The target is an ArsC family protein from Pseudomonadota.

Target sequence: MKGAFLLCFTASKHKEIAALITVYGIKNCDTIKKARNWLSDNDIEYRFHDFRADGLDAATIELWIAQAGWETVLNRRGTTWRKLDPSIQEATTSDNVAALLAEHPAMIKRPVLDNDGVITIGFKAEQYQTIFN

Starting nanobody, numbered sequentially along the chain: EVQLVESGGGLVQPGGSLTLSCAASGFTISTFNMAWYRQAPGKKRELVAGIETGGGARYMDSVKGRFTISRDNAKNSVYLQMNSLRAEDTAVYYCAAFLIDPETGLILARYWGQGTLVTVSS

A model of the two together, with the target as the first chain:
């Protein structure tokens, strides 16, 4: 039964929903442009999700943190983080960071690549080469 | 040889409980983010719960309050306590391990178990 159901799914629905690839980020960021150009240059179909134009909820960020860890997802090098009240910075932990990032998406390291549920943070061409080849 | 071996699956009635175990060999889980995923027939694999190296746990909305993930680094094992089981929890459950370079975000290692079947049925 499992094999027959899986074969039916892979034959008919696999092409329609095959390897859904989503790149999350902010449209005008240089690293986002590099990632999108790499994907296009390698004939990889993907959807782009802009944090600001398309929104982003904490539940989605929780999925990223589950794989990459909250300290990997949080960008502490940018001005948005540095301008936060120091008490908020000191209080940030795995328990509350997803909500904070939903309020301030600019503090999310980007791009976030979602390759059929497998999350990769940041862009390096050699890493993308390993993922897709 | 690196392995993740899940156990504890089985047939259970709605409202019942199961404890899944994941034993790792060939590597030490202490530096890995660990997770449970599941895949139901005809559906994509989905994250169920994750637990970071520091112990921070997170859950998908549909299992919050019912499932608890835990890790025991000394036993090199991860657990999923599943309570108040429902028919929609029927799936093959997979243990996963992720080693992330915290400075670059690169995935250094990614390991999957073979899965254990959980069937929730009257």
């Amino acid at each position: 039964m499992k094999g027959a159901f899986l074969l039916c799914f892979t034959a008919s629905k696999h092409k329609e929903i095959a390897a859904l690839i989503t790149v999350y980020g902010i449209k005008n960021c240089d690293t986002i442009k590099k990632a999108r150009n790499w994907l296009s240059d390698n004939d990889i179909e993907y959807r782009f999700h802009d944090f600001r134009a398309d929104g982003l909820d904490a539940a989605t960020i929780e999925l990223w943190i589950a794989q990459a860890g909250w300290e990997t997802v949080l960008n502490r090098r940018g001005t948005t983080w540095r301008k936060l009240d120091p008490s908020i910075q000191e209080a940030t932990t795995s328990d509350n960071v997803a909500a904070l990032l939903a309020e301030h998406p600019a503090m999310i390291k980007r791009p976030v690549l979602d390759n059929d549920g497998v999350i990769t943070i940041g862009f390096k061409a050699e890493q993308y080469q390993t993922i897709f080849n | 040889e690196v392995q993740l071996v899940e156990s504890g699956g089985g047939l259970v009635q709605p409202g019942g409980s199961l404890t899944l175990s994941c034993a790792a060999s060939g590597f030490t889980i202490s530096t890995f983010n660990m997770a449970w995923y599941r895949q139901a027939p005809g559906k994509k694999r989905e994250l169920v719960a994750g637990i970071e190296t520091g112990g921070g746990a997170r859950y998908m909305d549909s299992v919050k309050g019912r499932f608890t993930i835990s890790r025991d680094n000394a036993k090199n094992s991860v657990y999923l306590q599943m309570n108040s089981l429902r028919a929609e929890d029927t799936a093959v459950y997979y243990c996963a391990a992720f080693l992330i370079d915290p400075e670059t975000g690169l995935i250094l290692a990614r390991y999957w178990g073979q899965g254990t079947l959980v069937t929730v049925s009257s």

All structures and effects on binding are plausible estimates from a structure prediction model, not measurements.

The first candidate carries N33Y in the binder's CDR1, where the asparagine hydrogen bonds to the backbone of target Q67. Predicted affinity is far lower than that of the starting design, which remains the incumbent. The binder cannot be placed reliably, perhaps because the ring is too large to sit so near the target helix.

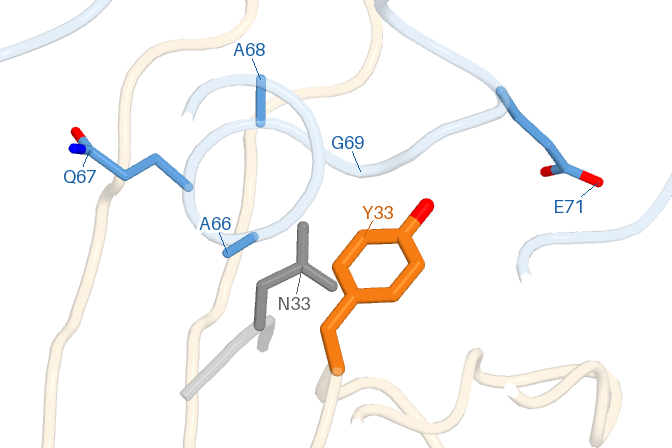
N33Y near target Q67 and A68, with the old side chain gray, the new one orange and target residues blue. Dashes in these pictures mark polar contacts in a single prediction; the discussion ignores those that don't recur across predictions.

R58F replaces a CDR2 arginine that forms a salt bridge with target E62, rests on I65 and A66, and hydrogen bonds to the S94 backbone. Predicted affinity falls sharply. No dependable binding geometry emerges, and the loss of arginine's polar contacts is a possible cause.

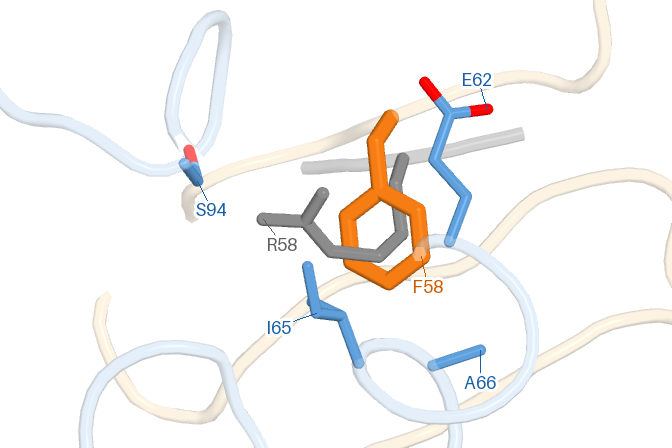
R58F beside target E62, I65, A66 and S94.

N33F exchanges the amide bonded to the target Q67 backbone for a phenyl ring. It is predicted to destabilize the complex greatly. The pose is uncertain, but the similarity to N33Y suggests that tyrosine's hydroxyl is not the main obstacle.

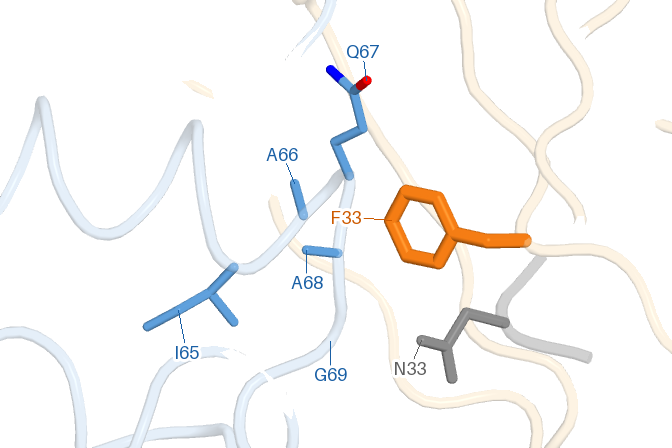
N33F beside target residues I65 to G69.

R58I puts a branched hydrocarbon in place of the arginine that reaches target E62 and S94. Predicted affinity is much lower. The model offers no trustworthy contacts, although isoleucine, like phenylalanine, could supply neither polar interaction.

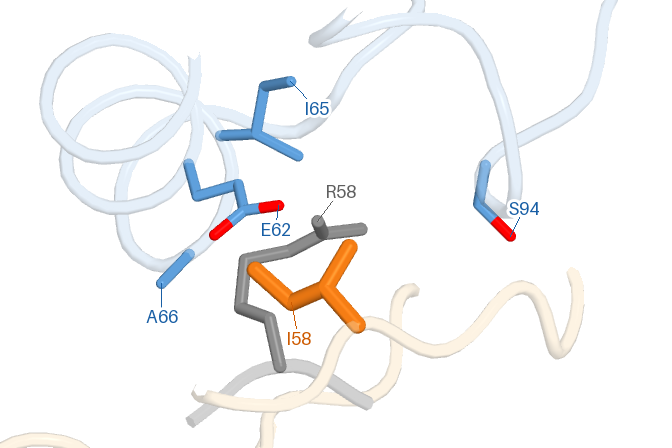
R58I with target E62, I65, A66 and S94.

I107R alters a CDR3 isoleucine that only grazes target I119, T120 and Q127. Predicted affinity falls steeply. The binder's placement becomes uncertain, and the faint original contacts do not explain so large an effect.

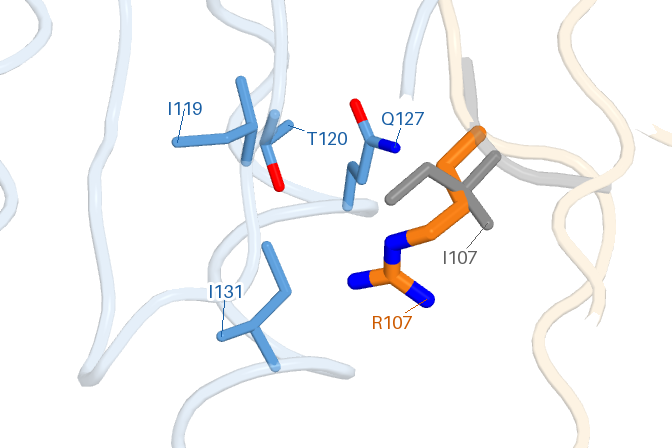
I107R near target I119, T120, Q127 and I131.

N33E introduces an acid where asparagine bonds to the backbone of target Q67. This candidate has far lower predicted affinity and no reliable pose. A carboxylate cannot donate a hydrogen bond, so it may be a poor partner for backbone carbonyls near the end of the target helix.

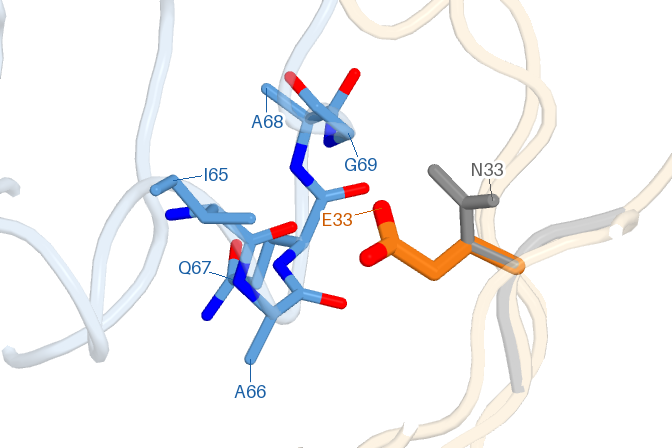
N33E, laid onto the incumbent's pose, beside target residues I65 to G69.

P102V replaces a CDR3 proline in marginal contact with target T72 and K109. Predicted affinity rises greatly, and this candidate becomes the incumbent. V102 lies against target E71, and its backbone hydrogen bonds to target K109. In the binder framework, Y37 and R45 gain bonds to the backbones of target G117 and D116, respectively, and K44 meets target L20, while L47 leaves target L63. Removing the proline ring frees a backbone amide and may let the loop, and with it the whole binder, settle more favorably.

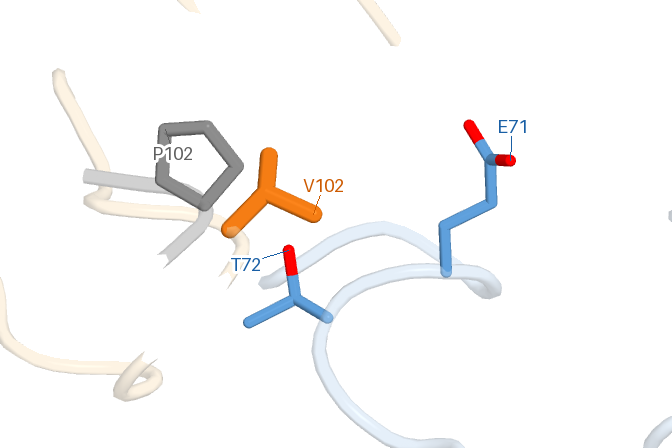
P102V beside target E71 and T72.

N33R lengthens a residue that now bonds to the backbones of both target Q67 and A68. The substitution is predicted to destabilize the complex severely. Arginine keeps the Q67 bond but merely rests against A68. Binder R110 gains a bond to target T120, whereas binder Y37, L47 and E52 lose contacts with target G117, Q67 and G69, respectively. The longer side chain probably disturbs the surrounding fit.

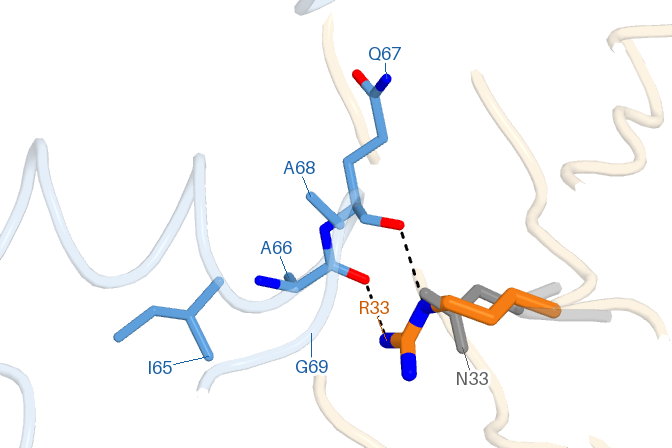
N33R with target residues I65 to G69.

F98Y adds a hydroxyl to the CDR3 ring that lies against target Q67. Predicted affinity is far lower. Yet tyrosine hydrogen bonds to Q67 and touches target V118, and packing increases elsewhere. These contacts do not account for the result, although burying a hydroxyl may carry a cost.

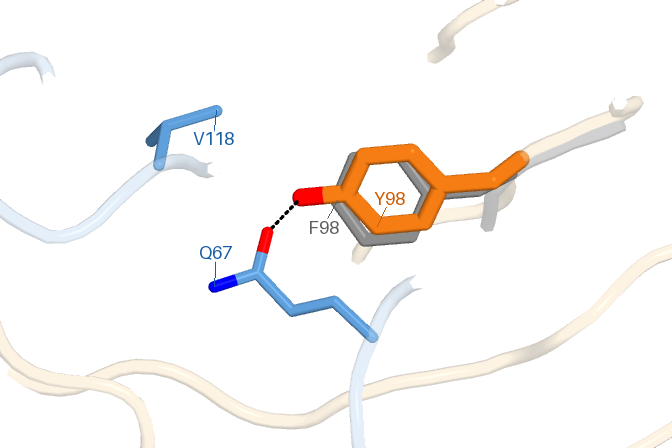
F98Y beside target Q67 and V118.

N33V places a small nonpolar side chain where asparagine bonds to the target Q67 and A68 backbones. Predicted affinity falls. Valine touches Q67 without either bond, and binder L47 loses Q67 as binder F98 gains target V118. Its compact size may explain why the penalty is milder than for larger replacements.

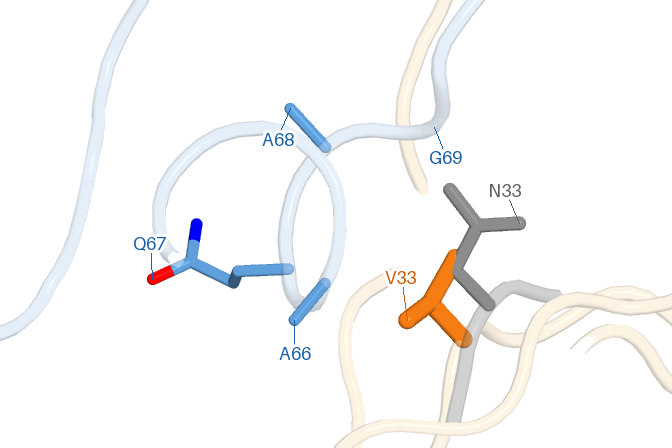
N33V near target residues A66 to G69.

R110E reverses the charge of a CDR3 residue that only brushes target V118 and I131. It is predicted to stabilize the complex and joins P102V in the incumbent. The glutamate makes just a glancing contact with V118, so direct contacts leave the gain unexplained. Longer-range electrostatics may contribute.

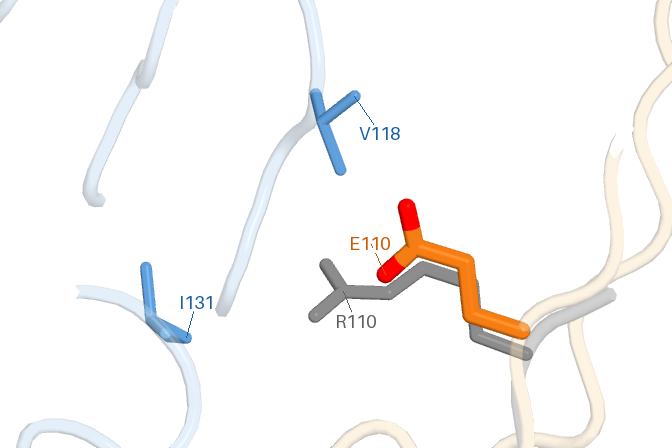
R110E near target V118 and I131.

I107S shrinks a residue whose backbone now hydrogen bonds to target Q127. A large fall in predicted affinity follows. That bond disappears, serine skims target V118, I119 and T120, and the binder shifts. Despite new contacts, including a backbone bond between binder G105 and target I121, bonds to target A68, D116 and G117 are lost. Together with I107R, this suggests that the hydrophobic isoleucine helps position CDR3.

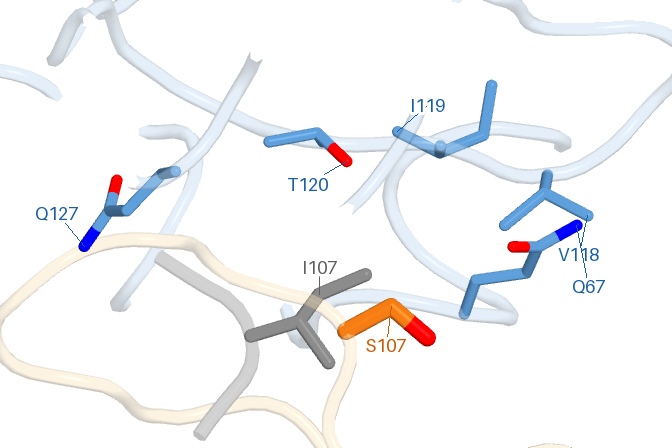
I107S with target Q67, V118, I119, T120 and Q127.

F98M swaps the ring resting on target Q67 and V118 for a flexible chain. Predicted affinity is lower than the incumbent's. Methionine reaches both residues, but binder Y37 loses its bond to the target G117 backbone. A rigid ring may support this region better.

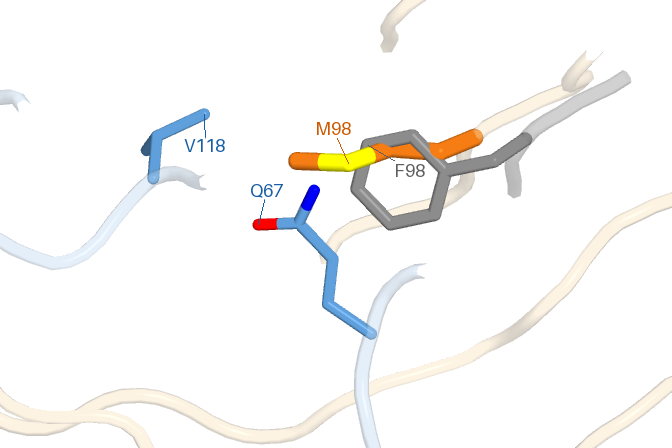
F98M with target Q67 and V118.

R58L removes the arginine's salt bridge to target E62 and its bond to the target S94 backbone. Predicted affinity is essentially unchanged, and the incumbent stays. Leucine preserves packing against target E62, I65 and A66. Binder K64 now pairs with E62, possibly compensating, although binder D61 brings a like charge close. The contrast with R58F and R58I may reflect side-chain shape or the substitutions since adopted.

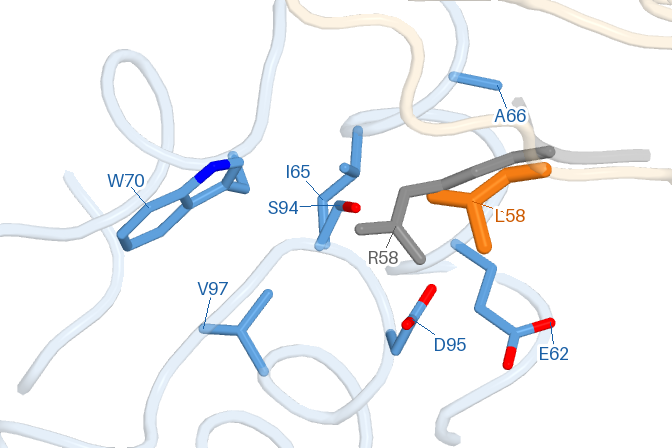
R58L near target E62, I65, A66 and S94.

F98W enlarges the aromatic group that contacts target Q67 and V118. The model predicts a strongly destabilized complex. Tryptophan retains both partners, so the contacts offer no explanation, but together with F98Y the result suggests limited room.

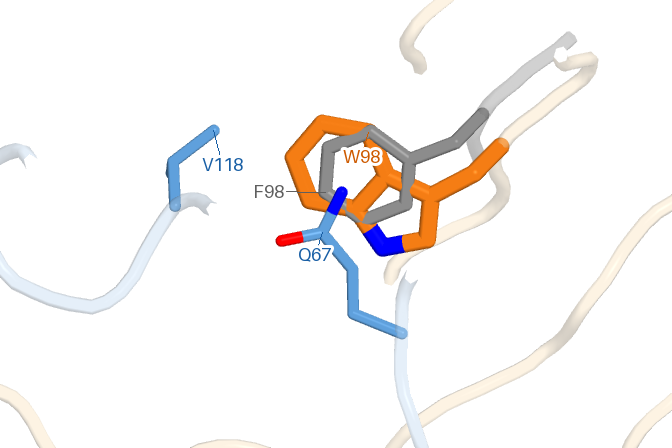
F98W beside target Q67 and V118.

R58M substitutes a long neutral side chain for the arginine bonded to target E62 and S94. Predicted affinity holds about level, and the substitution is not retained. Methionine covers target E62, I65 and A66, binder K64 and D61 again approach E62, and binder I107 loses its bond to target Q127. In this background, a positive charge at position 58 appears dispensable.

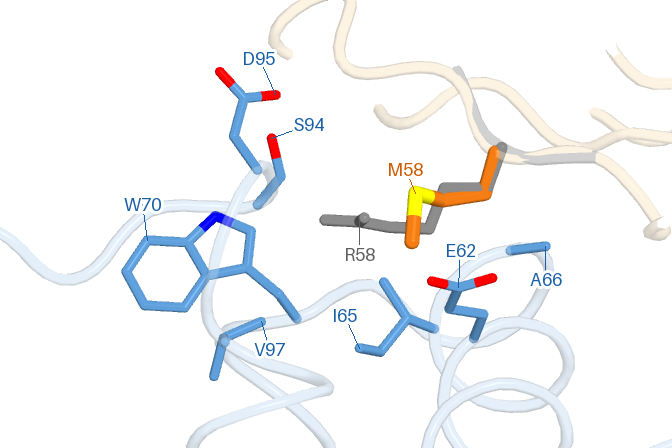
R58M near target E62, I65, A66 and S94.

R58H sets a small polar ring where arginine spans target E62, I65, A66 and S94. Predicted affinity is higher, making this candidate the incumbent. Histidine packs against all four and hydrogen bonds to E62. As the pose shifts, binder E52 gains packing with target W70, while binder L106 leaves target K124 and binder I107 loses its bond to target Q127. Compact packing combined with a polar bond may distinguish histidine from the nonpolar replacements.

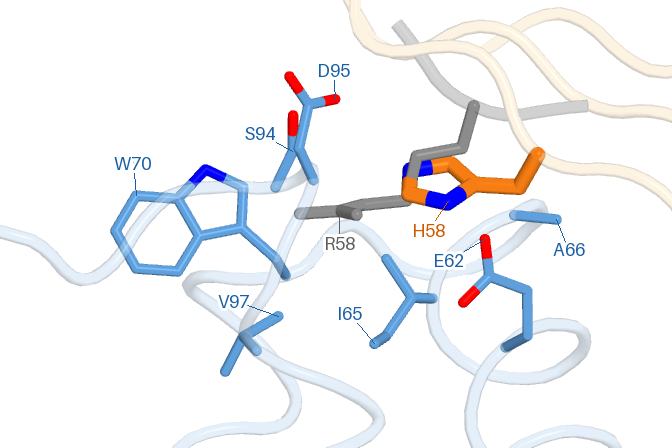
R58H near target E62, I65, A66 and S94.

F98H makes the ring against target Q67 and V118 smaller and more polar. Predicted affinity falls, so phenylalanine stays. Histidine scarcely reaches Q67, binder Y37 moves from target G117 to Q67, and binder R45 loses packing with target D116. Weaker packing probably outweighs a new salt bridge between binder E103 and target R77.

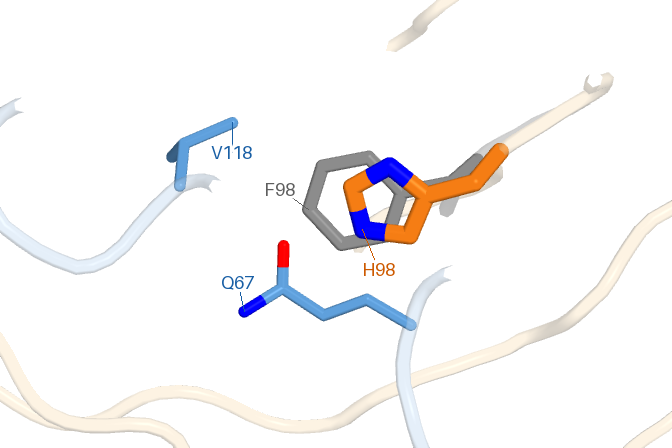
F98H with target Q67 and V118.

The best design overall combines P102V, R110E and R58H. Its modelled interface is confident, and its predicted affinity is far higher than that of the starting nanobody.

Final sequence: EVQLVESGGGLVQPGGSLTLSCAASGFTISTFNMAWYRQAPGKKRELVAGIETGGGAHYMDSVKGRFTISRDNAKNSVYLQMNSLRAEDTAVYYCAAFLIDVETGLILAEYWGQGTLVTVSS

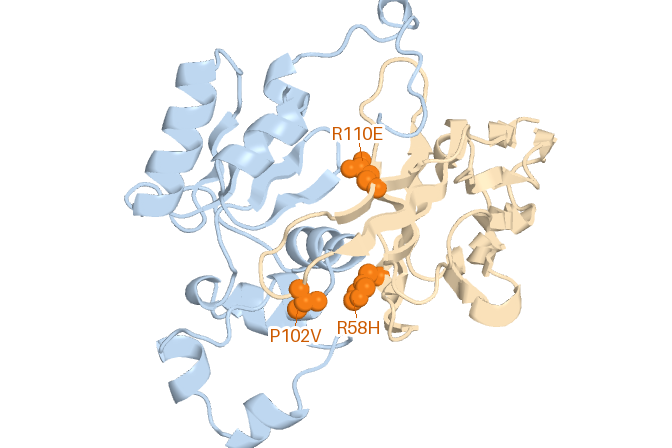
The final complex, with the target pale blue, the binder pale orange and the side chains that differ from the start as orange spheres.

The predictions favor a binder that engages the target helix from E62 to A68 and the nearby segment from D116 to V118. Binder position 33 does best with asparagine, a small hydrogen bond donor for the target Q67 and A68 backbones, and position 98 with phenylalanine against target Q67 and V118. Histidine at 58 supplies both packing and a bond to target E62. Valine in place of proline at 102 gives the largest predicted gain, and glutamate is preferred to arginine at 110. Binder Y37, K44, R45, L47 and E52 also contribute contacts but are not varied. The predictions disfavor bulky, charged or nonpolar residues at 33, larger, more polar or more flexible ones at 98, and arginine or serine in place of isoleucine at 107. They also disfavor phenylalanine and isoleucine at 58, at least in the starting background.